# Side-chain substitutions in a minibinder against RlpA

The target was the bacterial endolytic peptidoglycan transglycosylase RlpA: MIKLTATLRTLLTASCLLAAAPLASAHSGSVTKTFEGAASWYGPGFHGRQTANGEIYDMNSLTAAHPSLPFGTRVRVTNEATNESAVVRINDRGPYAKGRIIDLSKGAAEDIGLLSSGVARVTVEVLSNA

The starting design was a helical minibinder of 92 residues: MTLEELKEEFIKFMEEQYKKVGLPEEFEKAKKSFLEALKEAEKKGSRKEYISVYYGANASLAHIMHKKGGFDEEFKKKQDEFEDKFEALKAQ

Structure prediction before any mutation:
């Protein structure tokens, strides 16, 4: 009944609230690795500094630090408390604090509801380029 | 410990680390930015958001220390001790 209409061949822009859920469907790459652990965010003190790949940290960009993933790697970070996700690009090294697997730009932390808690358990899915 | 005591201790920790890697002027900028972020969080009235500023500042400090060669075992131990304090005070 309704399932056949869900293919929605004609709804390129209709977007009849089909994007209402923050599904991780916006990214076409396949998941190659998954990590779980704690994430935090770049707070006061890092303004205007270079990240490990040579870029200047921009708090509004969707970027993150990871200890070993290649620079330019895209990952989907999901906050397990909010179920909100963001796709970020790895442009820095670290974190190195106990139990941390990723540190997010301020903008990415805001997007997944991490900024209010300061630290959250996350799932990190490494995305291949499609 | 109180939130005021945590603030004094963390600022002292930042100062020690910045000076250890030869960045005393950058400490002054980081301190100003940290205090401004704390004041903004206080306006919101959320203990979680106030403590979040510390988590963020501690993460930023770690990245700076690693880049400047100050990320040794003693630094890591102090960071872990501060995060335990952050968690304890967030729960109050």
């Amino acid at each position: 009944m309704i399932k056949l209409t869900a293919t929605l061949r004609t709804l390129l822009t209709a977007s009849c609230l089909l994007a209402a859920a923050p599904l991780a469907s916006a990214h076409s790459g396949s998941v190659t690795k998954t990590f779980e652990g704690a994430a935090s965010w770049y707070g006061p003190g890092f303004h205007g500094r270079q990240t490990a790949n040579g870029e200047i940290y921009d708090m509004n960009s969707l970027t993150a630090a990871h200890p070993s993933l290649p620079f330019g790697t895209r990952v989907r970070v999901t906050n397990e408390a909010t179920n909100e996700s963001a796709v970020v690009r790895i442009n820095d090294r670290g974190p190195y604090a106990k139990g941390r697997i990723i540190d997010l730009s301020k903008g990415a932390a805001e997007d997944i509801g991490l900024l209010s808690s300061g630290v959250a358990r996350v799932t990190v899915e490494v995305l291949s380029n499609a | 410990m109180t939130l005021e005591e945590l603030k004094e201790e963390f600022i002292k920790f930042m100062e020690e680390q910045y000076k250890k890697v030869g960045l005393p002027e950058e400490f002054e900028k980081a301190k100003k930015s940290f205090l401004e972020a704390l004041k903004e969080a206080e306006k919101k009235g959320s203990r979680k958001e106030y403590i979040s500023v510390y988590y963020g500042a501690n993460a930023s400090l770690a990245h700076i220390m690693h880049k400047k060669g100050g990320f040794d075992e003693e630094f890591k131990k102090k960071q872990d001790e501060f995060e335990d304090k952050f968690e304890a005070l967030k729960a109050q």

The site consisted mostly of RlpA loops, together with the strand residues Ser40, Trp41 and Asp103. The binder's third helix ran across it, from target Leu115 and Gly118, past the Tyr42 to Phe46 loop, to target Arg49 and Tyr96. The second and fourth helices added salt bridges, from binder Glu26 to target Arg49 and from binder Glu83 to target Arg100.

All structures and binding outcomes here were predicted from models of the interface, not measured. Each step made substitutions in the binder, starting from the best design so far, and was judged against that design.

## Step 1: Ser52→Ile, Ile64→Tyr and Phe71→Gly

Together, Ser52→Ile, Ile64→Tyr and Phe71→Gly were predicted to diminish binding greatly. In the third helix, Ser52 had hydrogen-bonded to target Trp41 and the backbone of Leu115 and Gly118, while Ile64 had rested against target Phe46 and Arg49. Phe71, in the following loop, had contacted target Tyr96. The variant could not be placed reliably, and no one substitution could be blamed.

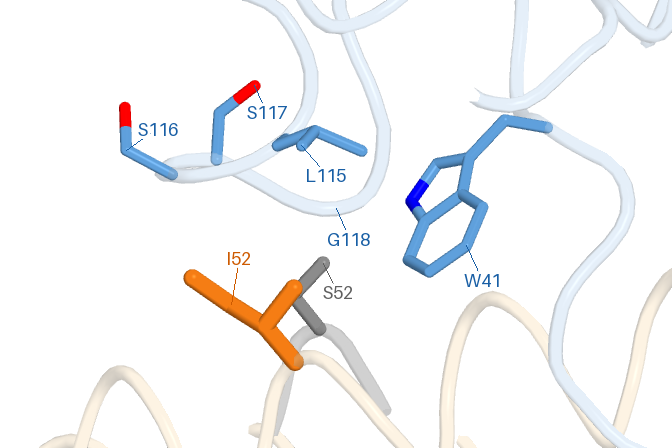
Ser52→Ile, with the old side chain in gray, the new one in orange, and target Trp41 and Leu115 through Gly118 in blue. These views use one predicted model apiece and draw its polar contacts as dashes; the text counts only contacts that most of the models share.

## Step 2: Ser52→Trp

Ser52→Trp alone ranked far lower than the starting design and gave no dependable pose. A serine hydroxyl can reach backbone groups in very little space. The bulky indole probably could neither fit between target Trp41 and the Leu115 loop nor replace those hydrogen bonds.

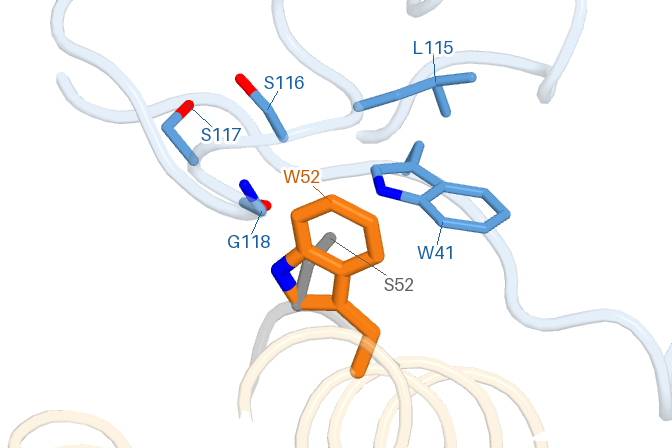
Ser52→Trp beside target Trp41 and Leu115 through Gly118.

## Step 3: Glu83→Asp

Glu83→Asp, in the fourth helix, was computed to be favorable and was carried forward. The shorter acid kept the salt bridge to target Arg100. Elsewhere, binder Lys67 traded its hydrogen bond to the backbone of target Gln50 for a salt bridge with Asp92 and packing against Phe46 and Thr51. That rearrangement may have contributed, since the local contact did not explain the gain.

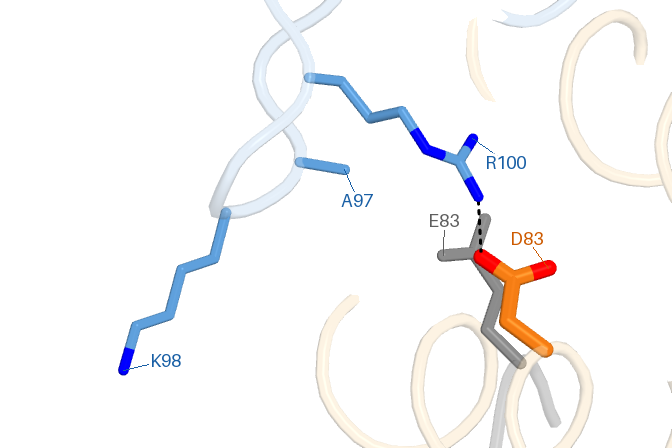
Glu83→Asp with target Ala97, Lys98 and Arg100.

## Step 4: Ala37→Leu

Ala37→Leu, in the second helix, was predicted to be very harmful. Alanine had only grazed target Pro44, and leucine packed against it. However, binder Val53 lost its own contact with that proline, and binder Gly56 lost its backbone hydrogen bond to target Gly43. New hydrogen bonds formed to the same target loop, so the leucine may have reseated it in a way that suited this particular design poorly.

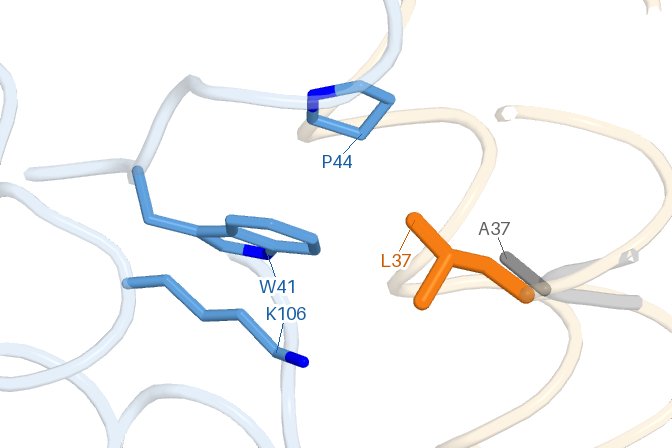
Ala37→Leu near target Trp41, Pro44 and Lys106.

## Step 5: Asp83→Lys

Asp83→Lys was computed to be strongly unfavorable, and no credible complex emerged. Both glutamate and aspartate had paired with target Arg100. Lysine presumably replaced that attraction with repulsion between positive charges.

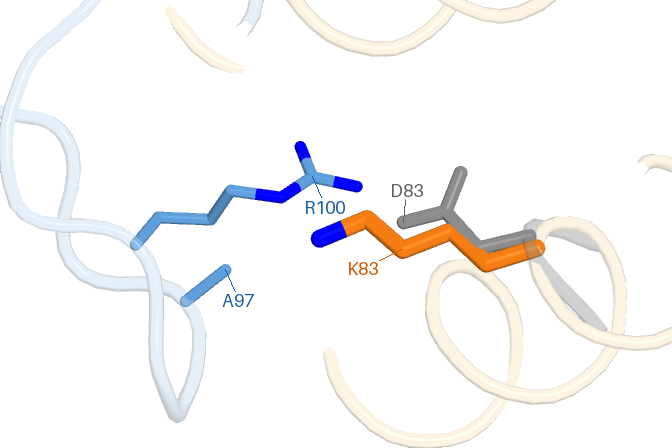
Asp83→Lys, overlaid on the earlier design's pose, with target Ala97 and Arg100.

## Step 6: Ala59→Asn, Asp83→Glu and Ala88→Glu

The combination of Ala59→Asn, Asp83→Glu and Ala88→Glu was predicted to boost binding and became the best design so far. Ala59, midway along the third helix, had scarcely reached the target. Asparagine, whose amide both donates and accepts hydrogen bonds, bonded to target Ser40, Arg100 and the Trp41 backbone, and lay against Tyr42 and Asp103.

In the fourth helix, the restored Glu83 retained the salt bridge to target Arg100, and position 88 made no lasting contact before or after. Asn59 was thus the likeliest contributor, although it was not tested alone.

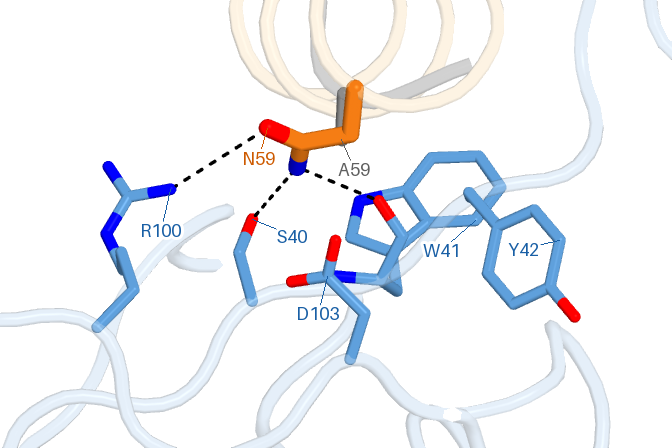
Ala59→Asn among target Ser40, Trp41, Tyr42, Arg100 and Asp103.

## Step 7: Glu49→Leu, Gly56→Phe, Phe71→Tyr and Lys90→Asn

With Glu49→Leu, Gly56→Phe, Phe71→Tyr and Lys90→Asn, the design ranked far lower and its placement became uncertain. Binder Glu49, Phe71 and Lys90 had contacted target Ser116, Tyr96 and Ser117, respectively. Gly56, in the third helix, had lightly brushed target Trp41 through Pro44. A phenyl ring there might have held the helix away, though the other substitutions could also have mattered.

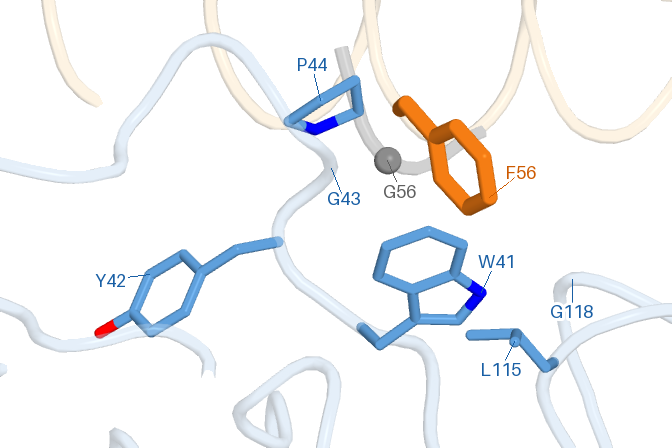
Gly56→Phe facing target Trp41 through Pro44, Leu115 and Gly118.

## Step 8: Asn59→Trp

Asn59→Trp was predicted to diminish binding sharply, leaving no trustworthy pose. Both alanine and asparagine had fitted beside target Ser40 and Asp103. Tryptophan was probably too large for this polar spot and could not reproduce the amide's hydrogen bonds.

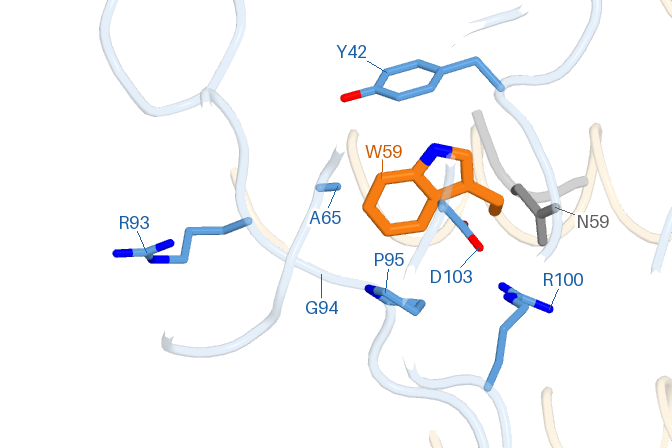
Asn59→Trp with target Tyr42, Arg93, Arg100 and Asp103.

## Step 9: Ser52→Lys, Tyr55→His and Gly56→Met

Ser52→Lys, Tyr55→His and Gly56→Met were jointly computed to be highly unfavorable. Tyr55, in the third helix, had lain against target Gly118 and Val119, and histidine offered a smaller, more polar ring. Long side chains at 52 and 56 plausibly crowded the same helical face, but there was no reliable complex in which to check this.

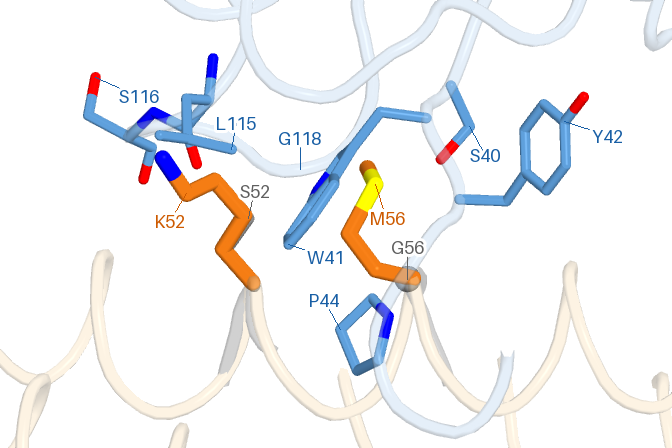
Ser52→Lys and Gly56→Met, overlaid on the earlier design's pose, near target Trp41, Pro44, Leu115 and Gly118.

## Step 10: Lys48→Asn, Tyr55→Phe and Gly56→Lys

The variant carrying Lys48→Asn, Tyr55→Phe and Gly56→Lys ranked much lower and could not be positioned with confidence. Lys48, also in the third helix, had made only glancing contact with target Ser116, and phenylalanine preserved the aromatic ring at 55. Suspicion therefore fell mainly on the long, charged lysine replacing glycine, without proof from a single substitution.

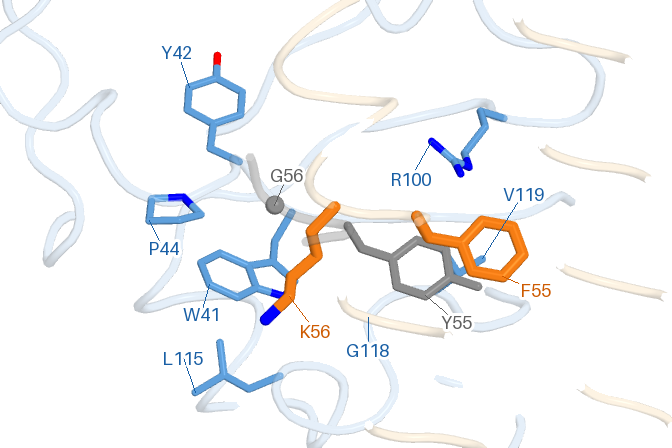
Tyr55→Phe and Gly56→Lys with target Trp41, Tyr42, Gly118 and Val119.

## Step 11: Ser60→Val

Ser60→Val was predicted to be very harmful. From the third helix, serine had hydrogen-bonded to the backbone of target Gly43 and Pro44 and touched Phe46. Valine packed against target Tyr42, Gly43 and Phe46 but had no hydroxyl to offer. Binder Ser33 also lost its bond to target Gly45. The added packing, and hydrogen bonds gained by binder Gly56 and Asn59, apparently could not compensate.

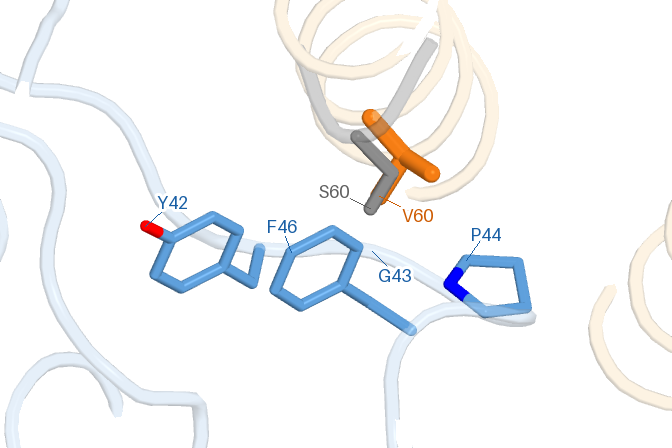
Ser60→Val beside target Tyr42, Gly43, Pro44 and Phe46.

## Step 12: Ser33→Tyr, Gly56→Val, His66→Trp and Lys90→Thr

As a set, Ser33→Tyr, Gly56→Val, His66→Trp and Lys90→Thr were predicted to diminish binding greatly. Val56 packed against target Trp41 and Gly43, and Trp66 added a hydrogen bond to the contact histidine had made with target Tyr96. Against that, Tyr33 in the second helix merely touched target Gly45, Thr90 no longer reached target Ser117, and binder Ser52 lost its backbone hydrogen bond to target Trp41. The loss of backbone hydrogen bonds at these places may have outweighed the gains.

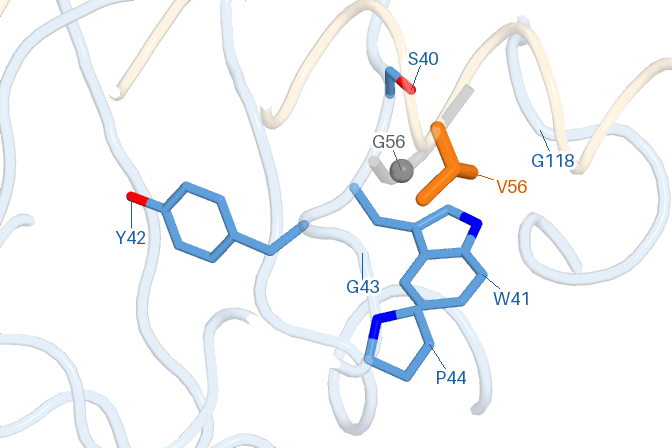
Gly56→Val with target Ser40 through Pro44 and Gly118.

## Step 13: Ser52→Tyr

Ser52→Tyr ranked far lower and yielded no convincing complex. Tyrosine kept a hydroxyl, but at the far end of a ring, probably well beyond serine's partners on target Trp41, Leu115 and Gly118. As with tryptophan, the result suggested a tight space.

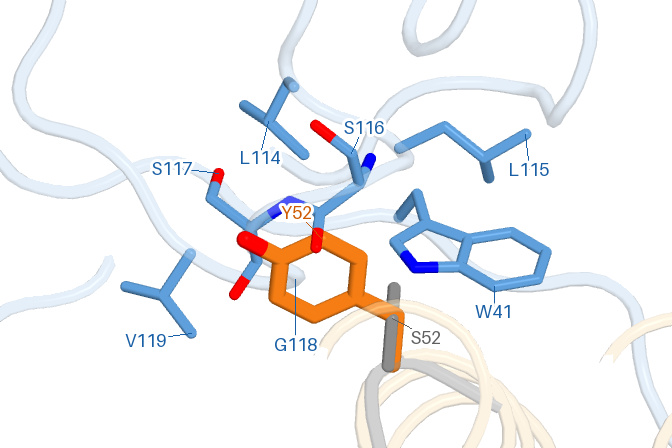
Ser52→Tyr, overlaid on the earlier design's pose, with target Trp41 and Leu114 through Val119.

## Step 14: Tyr18→Trp, Asn59→Arg and His63→Met

Combining Tyr18→Trp, Asn59→Arg and His63→Met was computed to be strongly unfavorable. Trp18, in the first helix, leaned on target Arg49, which tyrosine had hardly reached. Arg59 lost asparagine's hydrogen bonds and brought a positive charge close to target Arg100. Met63, in the third helix, still packed against target Tyr42 but lacked histidine's hydrogen bonds to target Asp103 and the Arg93 backbone. Either of these last two changes could have accounted for the drop.

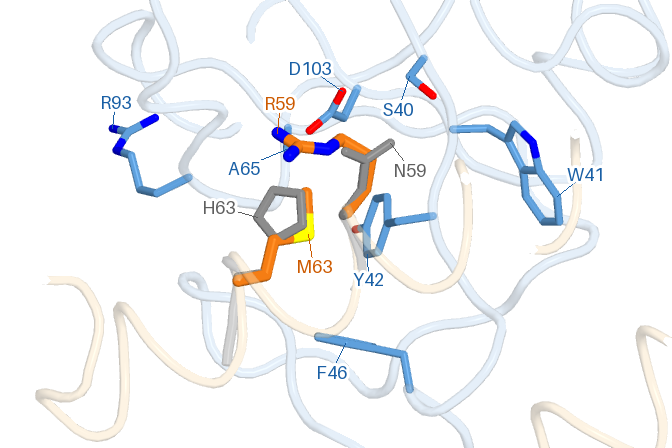
Asn59→Arg and His63→Met among target Ser40, Tyr42, Phe46, Arg93 and Asp103.

## Step 15: Ser52→Gly, Tyr55→Glu, Gly56→Ala and His66→Pro

Ser52→Gly, Tyr55→Glu, Gly56→Ala and His66→Pro were together predicted to be severely harmful, and the pose was left unresolved. Glycine removed the hydroxyl at 52, glutamate replaced the ring that had covered target Gly118 and Val119, and alanine added bulk near target Gly43. Proline may also have distorted the third helix beside target Tyr96. These effects could not be separated.

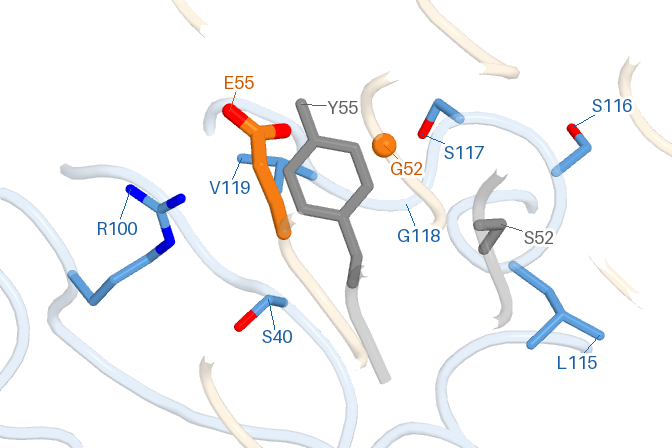
Tyr55→Glu and Ser52→Gly with target Ser40, Arg100 and Leu115 through Val119.

## Step 16: Ala37→Leu, Tyr54→His, Lys67→Gln and Phe71→Met

Ala37→Leu, Tyr54→His, Lys67→Gln and Phe71→Met were together predicted to be helpful and were kept. Lys67, late in the third helix, had by now only skimmed target Gln50 and Thr51. Glutamine hydrogen-bonded to target Arg49 and the Gln50 backbone, and a neutral amide plausibly suited the neighboring arginine better. Met71 preserved the contact with target Tyr96, while position 54 had no steady partner in either form.

Leu37 packed against target Pro44 and now also Lys106. It had ranked far lower alone in step 4, so either its effect depended on the surrounding sequence or the other substitutions outweighed its cost.

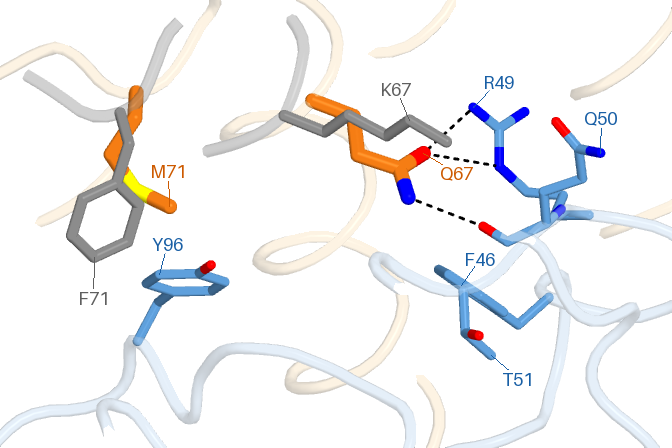
Lys67→Gln and Phe71→Met with target Phe46, Arg49, Gln50, Thr51 and Tyr96.

## The final design

Step 16 gave the best design overall: MTLEELKEEFIKFMEEQYKKVGLPEEFEKAKKSFLELLKEAEKKGSRKEYISVHYGANNSLAHIMHQKGGMDEEFKKKQDEFEDKFEELKAQ

It ranked far higher than the start and had a confidently predicted interface. It carried Ala37→Leu, Tyr54→His, Ala59→Asn, Lys67→Gln, Phe71→Met and Ala88→Glu, with position 83 back at glutamate. Binder Asn59 had lost its hydrogen bond to target Arg100 but kept those to Ser40 and the Trp41 backbone.

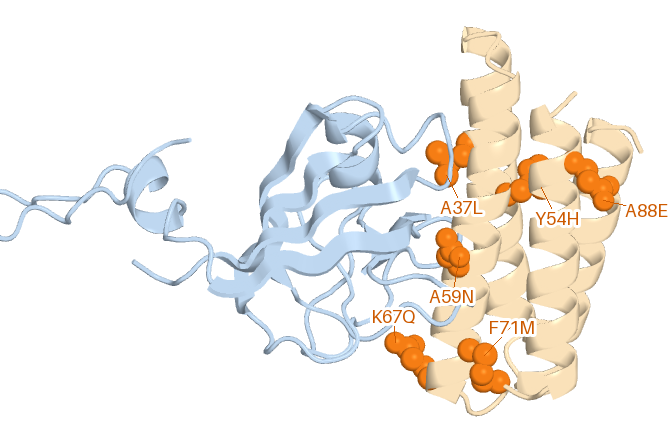
The final complex, with the target in pale blue, the binder in pale orange and side chains that differ from the start as orange spheres.

## What RlpA wants from a binder

The predictions favored a third helix that lay close to the target and hydrogen-bonded to its exposed backbone. The clearest evidence was for the small hydroxyl side chains of binder Ser52 and Ser60, along with an acid at 83 in the fourth helix, opposite target Arg100. Combined substitutions also pointed to glycine at 56, a compact amide at 59, histidine at 63 facing target Asp103, and glutamine at 67 beside target Arg49. Around this polar center, the higher-ranking designs kept binder Tyr55 against target Gly118 and Val119, binder Lys90 bonded to target Ser117, and binder His66 with phenylalanine or methionine at 71 against target Tyr96.

The predictions disfavored large aromatic rings at binder positions 52 and 59, valine at 60, and positive charge near target Arg100. Every variant that replaced binder Gly56 also ranked far lower, although none changed it alone. Extra packing did not appear to pay when it cost the central hydrogen bonds.